# Fitting a minibinder to a lysine-rich PDZ site

How does a binder grip a surface where hydrophobic side chains and exposed backbone lie among lysines? Each lysine offers both a charged tip and a greasy stem, so charge pairing, packing and hydrogen bonding must share the same space. The target posing this problem is a PDZ domain-containing protein from *Caenorhabditis*.

Target sequence: MSTTGSAPPNSKLKSVEDTDDDRTLAEDDQNDQNSGSMDHRFERIKVTLMMTQGKKFGLGIVSVHQRILVCKVENESLVAGVLKYGDQIIEINKKNVLNKIDCKKRLMQCLKDKGQVDIIIVRPKTADAVTMIEQEIQLSQQPSTTAQPKIN

Starting 70-residue minibinder: MSEEERELRRELLRLFRLFFGDEEEEEAAAAAIESGGSSEVEDEVELAIENADWLIEQIKAILEAKKKKQ

A model of the two together, with the target as the first chain:
Amino acid sequence: MSTTGSAPPNSKLKSVEDTDDDRTLAEDDQNDQNSGSMDHRFERIKVTLMMTQGKKFGLGIVSVHQRILVCKVENESLVAGVLKYGDQIIEINKKNVLNKIDCKKRLMQCLKDKGQVDIIIVRPKTADAVTMIEQEIQLSQQPSTTAQPKIN
Amino acid sequence: MSEEERELRRELLRLFRLFFGDEEEEEAAAAAIESGGSSEVEDEVELAIENADWLIEQIKAILEAKKKKQ
Repeated sequence: MSTTGSAPPNSKLKSVEDTDDDRTLAEDDQNDQNSGSMDHRFERIKVTLMMTQGKKFGLGIVSVHQRILVCKVENESLVAGVLKYGDQIIEINKKNVLNKIDCKKRLMQCLKDKGQVDIIIVRPKTADAVTMIEQEIQLSQQPSTTAQPKIN
Repeated sequence: MSEEERELRRELLRLFRLFFGDEEEEEAAAAAIESGGSSEVEDEVELAIENADWLIEQIKAILEAKKKKQ
């Protein structure tokens, strides 16, 4: 049933309900109503990193539910002042990030080859959104819930 | 895998993490390499191999920048 693109797992889950690239929850309604219930607590930003000799990259990331979240930004690093704790990395040079190692590899490669890289991020805007993201990151960095977590 | 190869992989991973900023997990990473590894550690080692010359160059620049502050 790909006539409308709502066919089964044509790899576009529920996001293929017709030309709804903007219809996240509009199973019931169309036309930009509440099209992003969480969009108001987050903002999408394009930033550019520039290679600077003498600085560490200084970026820590974790994968949480298929999202790449910034969990560390070192002072005086390449990413300082550009990325912040809690940012979600969405695209690098106009292509979606697939996973953590893909993110690290493409960031390094662009800085190495071109001296700069464009990144699209989603940044929490409200205090409750920040707190929520902080909790997700902290939970993701806890040892497994098995009986014997790693000892550090 | 030989002991020499394990040692080289540990050094490469150290270079990668020194530049990226993930230094704190060195002991766990070394253990992962010795025991057959997590796929994440192996991916990072491979990335470090692919970029070793560049990583060394960046670490040298970082050290020089620190000397100028003294």

All structures and binding changes here come from computation, with nothing measured at the bench. Each mutant is built on, and compared with, the incumbent, the best design so far.

## Mutant 1

Binder Asp43, in helix 3, rests against target Ile101. What does glutamate in its place do?

Prediction: Predicted binding is essentially unchanged, and the incumbent stays. Glu43 still meets Ile101, as binder Glu44 and Leu47 now do, so the longer acid seems merely tolerated.

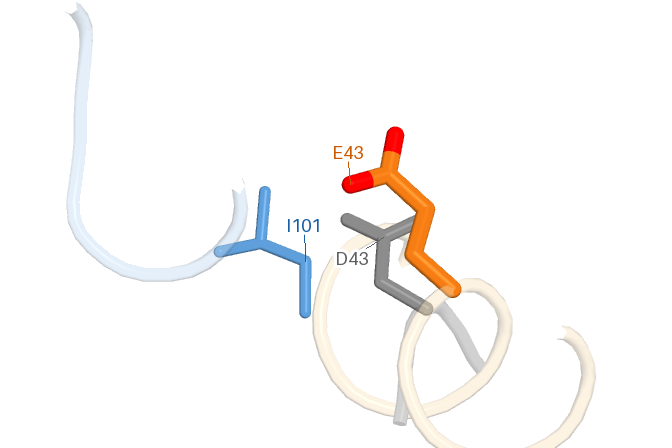
Glutamate in place of Asp43 beside target Ile101, with the old side chain gray, the new orange and the target's residues blue. The close-ups each come from a single predicted structure, whose polar contacts are dashed; the text follows the consensus of the predictions, so the two can differ.

## Mutant 2

Binder Gln58, in helix 3, lies against target Met51. How does serine fare in its place?

Prediction: It is predicted to bind more weakly. Serine only grazes Met51, probably for lack of reach.

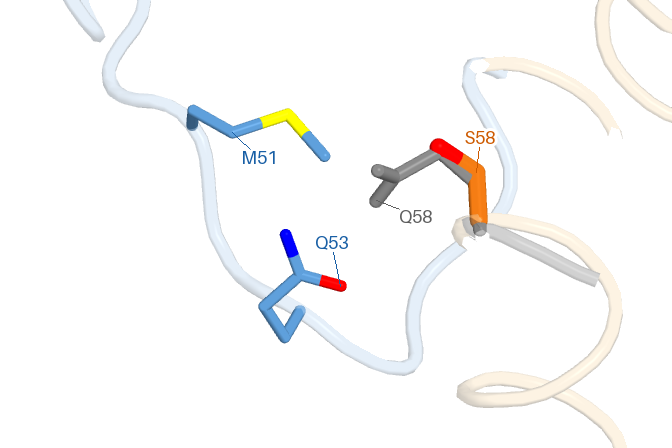
Serine in place of Gln58, with target Met51 and Gln53.

## Mutant 3

Binder Phe20, in helix 1, contacts target Phe57, Leu59 and Lys104 and hydrogen-bonds, backbone to backbone, with Gly58 and Leu59. In helix 3, Leu47 meets target Lys105 and Met108, and Ile62 meets target Gly54 through Lys56. What follows from isoleucine in place of Phe20, glutamate in place of Leu47 and tryptophan in place of Ile62?

Prediction: Predicted binding is greatly reduced. The binder cannot be placed reliably, and no single substitution can be blamed.

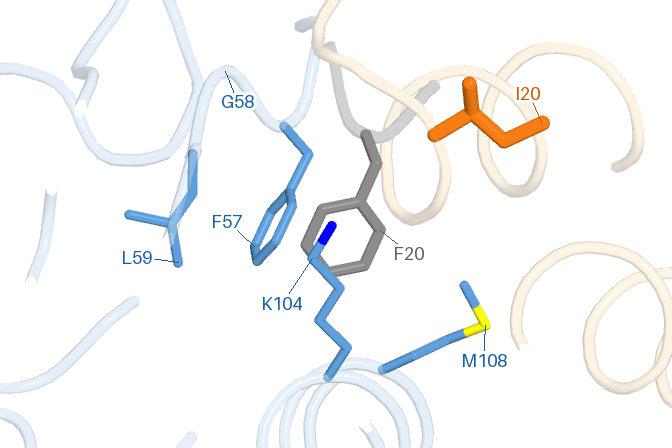
Isoleucine in place of Phe20, with target Phe57, Leu59 and Lys104.

## Mutant 4

What about isoleucine in place of Gln58, against target Met51?

Prediction: The mutant comes out behind in the prediction. Isoleucine keeps the Met51 contact, while binder Trp54 gains target Leu111 and binder Phe20 loses target Leu59. The branched side chain may shift how the binder sits.

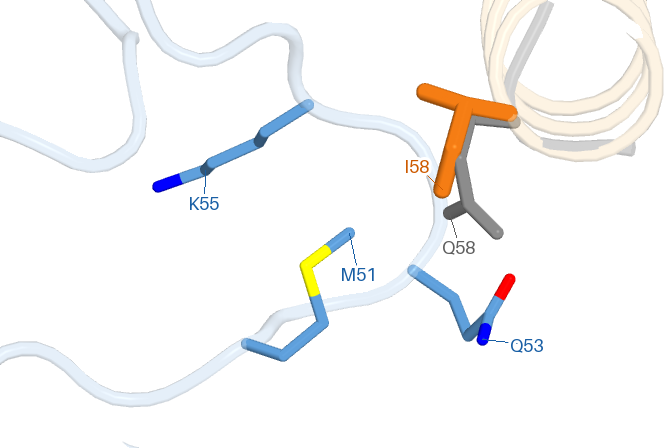
Isoleucine in place of Gln58, with target Met51, Gln53 and Lys55.

## Mutant 5

Binder Phe16 (helix 1) touches target Lys104 and Met108, Glu23 (loop) pairs with target Lys56, and Leu55 (helix 3) brushes target Met108. What if they become leucine, isoleucine and phenylalanine, respectively?

Prediction: The set is predicted to diminish binding sharply. Phe55 settles against Met108, but Leu16 and Ile23 make no lasting contact. The lost packing and salt bridge plausibly outweigh that gain.

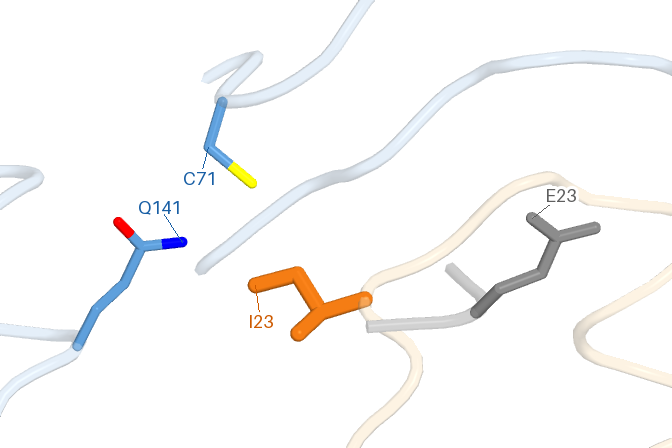
Isoleucine in place of Glu23, with the old binder overlaid on the new pose and target Cys71 and Gln141 drawn.

## Mutant 6

Binder Phe19 (helix 1) touches target Lys56 and Phe57, bonding to the latter's backbone. Asp43 meets target Ile101, and Trp54 (helix 3) meets target Met51, Met108 and Lys112. How do asparagine, glutamate and leucine fare in their respective places?

Prediction: Far weaker binding is predicted, with no dependable bound arrangement. Since Glu43 alone is neutral, suspicion falls on losing one or both aromatic residues.

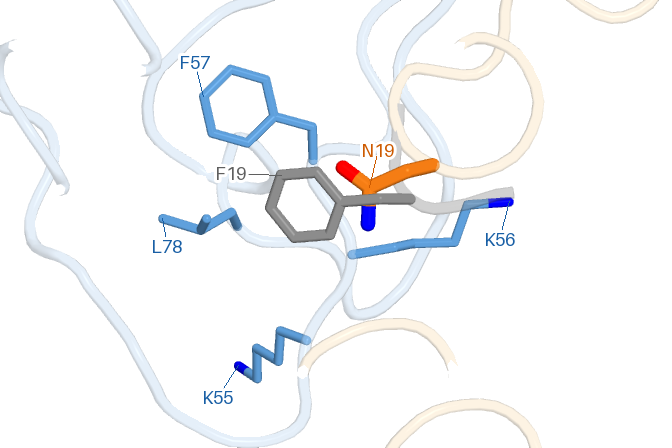
Asparagine in place of Phe19, with target Lys56 and Phe57.

## Mutant 7

Binder Glu44, in helix 3, forms a salt bridge with target Lys104. What does arginine in its place do?

Prediction: Predicted binding is reduced. Arg44 only skims target Ile101, probably repelled by the nearby lysines. Binder Glu25 takes over the bridge, but binder Phe20 loses target Leu59 and binder Glu23 loses target Lys56.

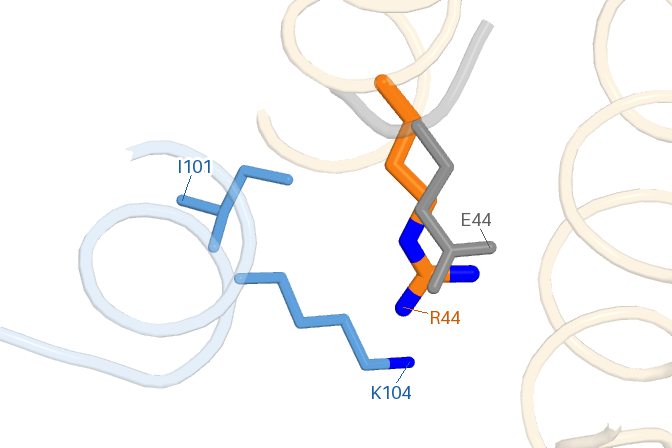
Arginine in place of Glu44, with target Ile101 and Lys104.

## Mutant 8

Binder Phe20 sits among target Phe57, Leu59 and Lys104. What happens with valine in its place?

Prediction: Valine is predicted to diminish binding. The backbone hydrogen bonds survive but the packing disappears, suggesting that valine is too short.

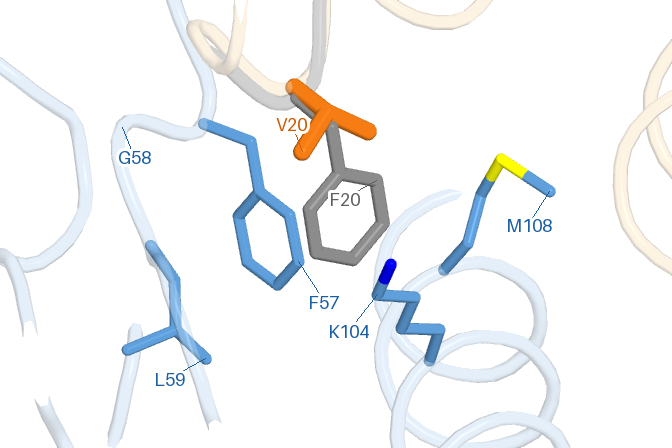
Valine in place of Phe20, with target Phe57, Gly58, Leu59 and Lys104.

## Mutant 9

Binder Phe19 leans on target Lys56 and Phe57. What happens with leucine in its place?

Prediction: This mutant is predicted to bind more tightly and becomes the incumbent. Leucine keeps the packing and backbone bond with Phe57 but leaves Lys56, and binder Phe20 stops packing against target Leu59. These contacts do not explain the gain.

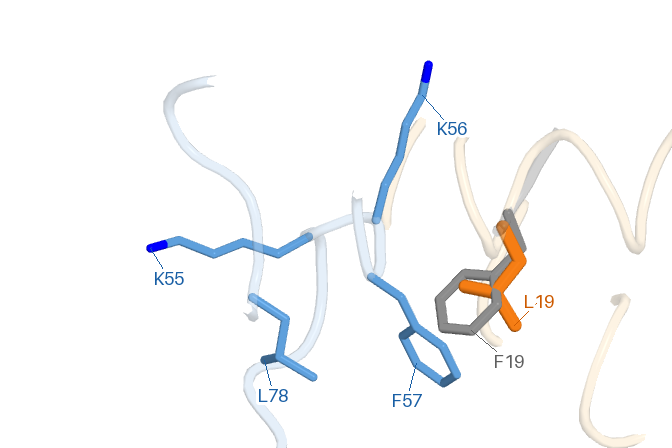
Leucine in place of Phe19, with target Lys56 and Phe57.

## Mutant 10

Binder Leu18 (helix 1) grazes target Lys56, Trp54 touches target Met51, Phe57, Met108 and Lys112, and Ala65 (helix 3) meets target Gly54. What if they become isoleucine, phenylalanine and glycine, respectively?

Prediction: The trio comes out behind in the prediction. Ile18 and Phe54 keep the same partners, Gly65 loses contact, and binder Phe20 gains target Met108. A smaller ring or a helix loosened by glycine could be responsible.

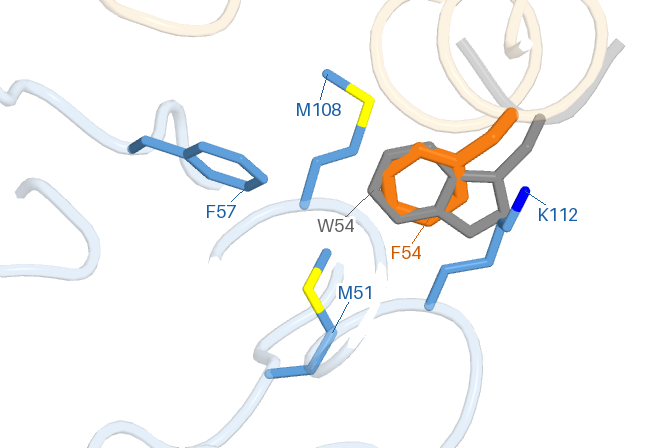
Phenylalanine in place of Trp54, with target Met51, Phe57, Met108 and Lys112.

## Mutant 11

The ring of binder Phe20 now contacts target Phe57 and Lys104. How does leucine fare in its place?

Prediction: Predicted binding is reduced. Leucine retains those partners and the backbone bonds, though binder Ala65 leaves target Gly54. Like valine, it may fill the space less well than a ring.

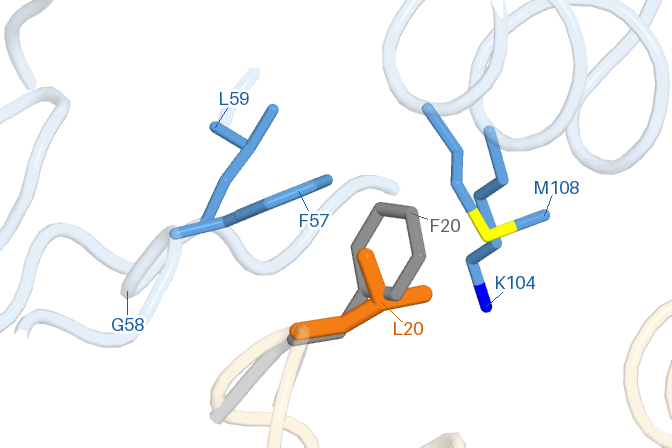
Leucine in place of Phe20, with target Phe57, Gly58, Leu59 and Lys104.

## Mutant 12

In the binder's loop, Asp22 pairs with target Lys104, while Glu24, like Lys66 in helix 3, has no stable partner. What follows from proline in place of Asp22, leucine in place of Glu24 and glutamate in place of Lys66?

Prediction: Together they are predicted to boost binding, and all three join the incumbent. Pro22 nestles against target Gly60 and Lys72, Leu24 stays unengaged, and Glu66 brushes target Lys56. Binder Glu40 picks up Lys104 and binder Phe20 regains target Leu59, though binder Gly21 loses its hydrogen bond to Lys72. Proline may stiffen the loop, but its contribution is not isolated.

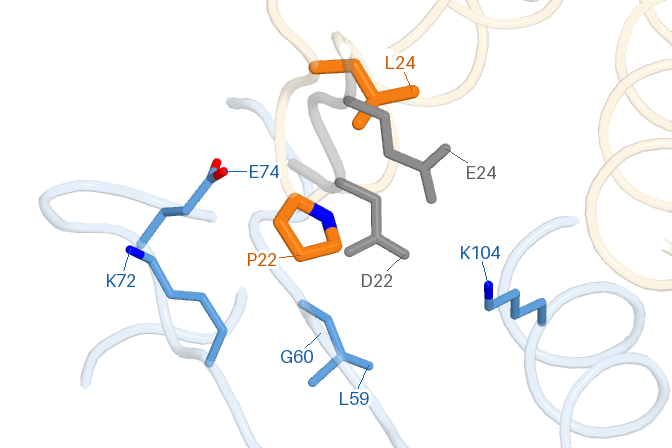
Proline and leucine in place of Asp22 and Glu24, with target Gly60, Lys72 and Lys104.

## Mutant 13

Binder Leu18 skims target Lys56, Leu19 holds target Phe57, and Trp54 spans target Met51, Phe57, Met108 and Lys112. What if tyrosine replaces Leu18 and phenylalanine replaces the other two?

Prediction: The mutant falls far behind in the prediction. Its placement is too uncertain for contacts to explain why.

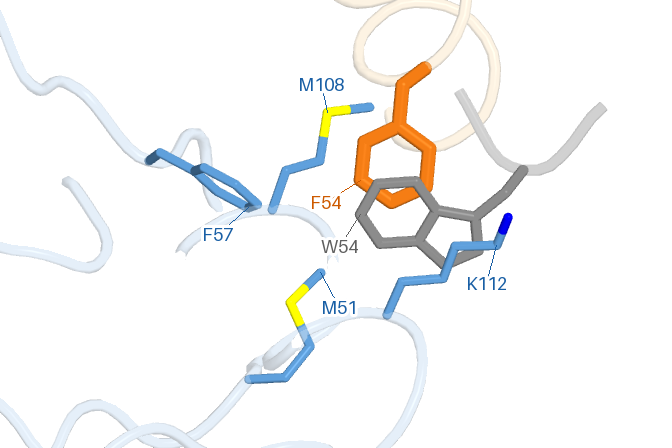
Phenylalanine in place of Trp54, overlaid on the earlier design's pose, with target Met51, Phe57, Met108 and Lys112.

## Mutant 14

What does phenylalanine in place of Leu19, against target Phe57, do alone?

Prediction: Predicted binding is about the same, so leucine stays. The ring adds target Met51 and Lys56, while binder Trp54 loses Phe57, perhaps an even trade. Leucine's earlier advantage seems to depend on context.

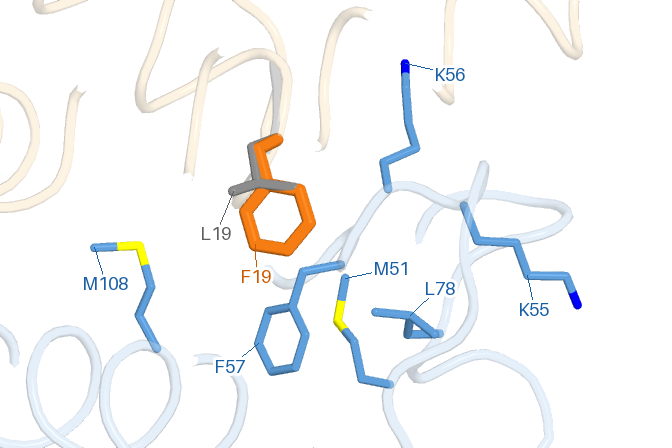
Phenylalanine in place of Leu19, with target Met51, Lys56 and Phe57.

## Mutant 15

What does phenylalanine in place of Trp54, amid target Met51, Phe57, Met108 and Lys112, do alone?

Prediction: The mutant is predicted to bind much more weakly. Those partners remain, yet binder Phe20 loses packing with target Leu59, and binder Pro22 leaves target Gly60 and Lys72. Tryptophan's larger ring may help seat the whole binder.

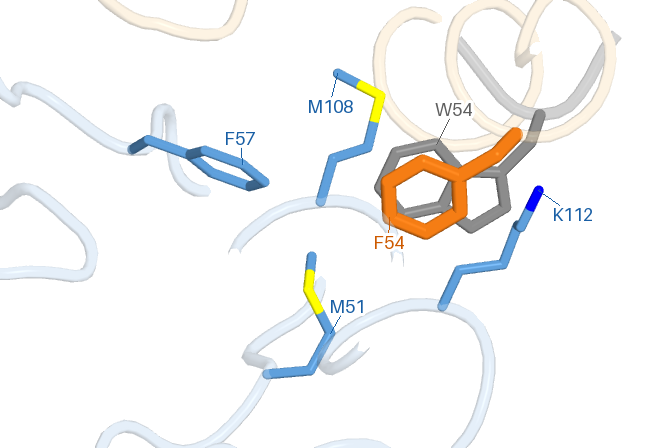
Phenylalanine in place of Trp54, with target Met51, Phe57, Met108 and Lys112.

## Mutant 16

Binder Glu44 still pairs with target Lys104. How does tyrosine fare in its place?

Prediction: Predicted binding is sharply reduced. Tyrosine lies against target Ile101 and Lys104, and binder Glu23 takes up the salt bridge. Binder Phe20 loses its backbone bonds to target Gly58 and Leu59, and binder Leu19 its packing with target Phe57. As with arginine, replacing the acid appears to disturb distant contacts.

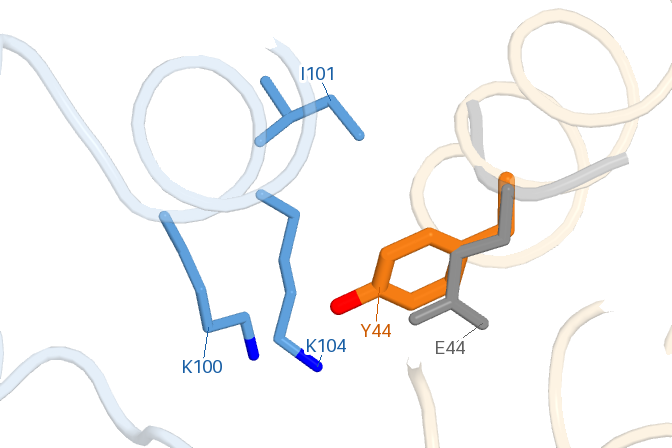
Tyrosine in place of Glu44, with target Lys100, Ile101 and Lys104.

## What this target wants

Mutant 12 is the best design overall, carrying Leu19, Pro22, Leu24 and Glu66. Its interface is confidently modelled, and its predicted binding is improved over the start.

Final sequence: MSEEERELRRELLRLFRLLFGPELEEEAAAAAIESGGSSEVEDEVELAIENADWLIEQIKAILEAEKKKQ

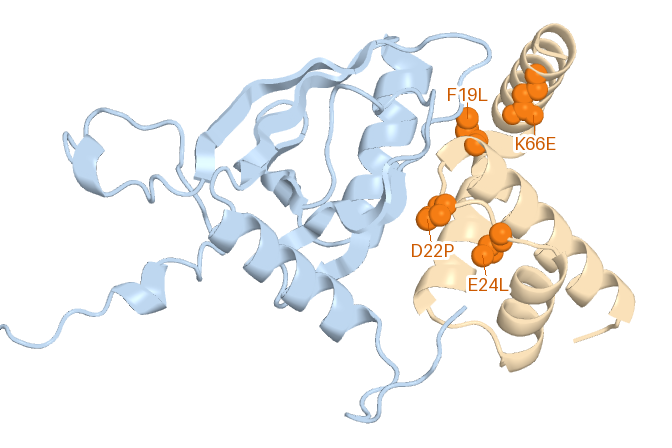
The final complex, with the target pale blue, the binder pale orange and the substituted side chains as orange spheres.

The predictions favor two aromatic anchors on the binder: Phe20, whose backbone pairs with target Gly58 and Leu59, and Trp54, against target Met51 and Met108. They also favor an acid at binder position 44 facing target Lys104, and glutamine at 58 beside target Met51. Binder position 19 accepts leucine or phenylalanine, and 43 accepts either acid. Pro22, Leu24 and Glu66 are supported only as a set.

The predictions disfavor shrinking either anchor, putting arginine or tyrosine at 44, and putting serine or isoleucine at 58. Keeping a residue's own partners is no guarantee, since several substitutions do so while contacts elsewhere are lost and predicted binding falls.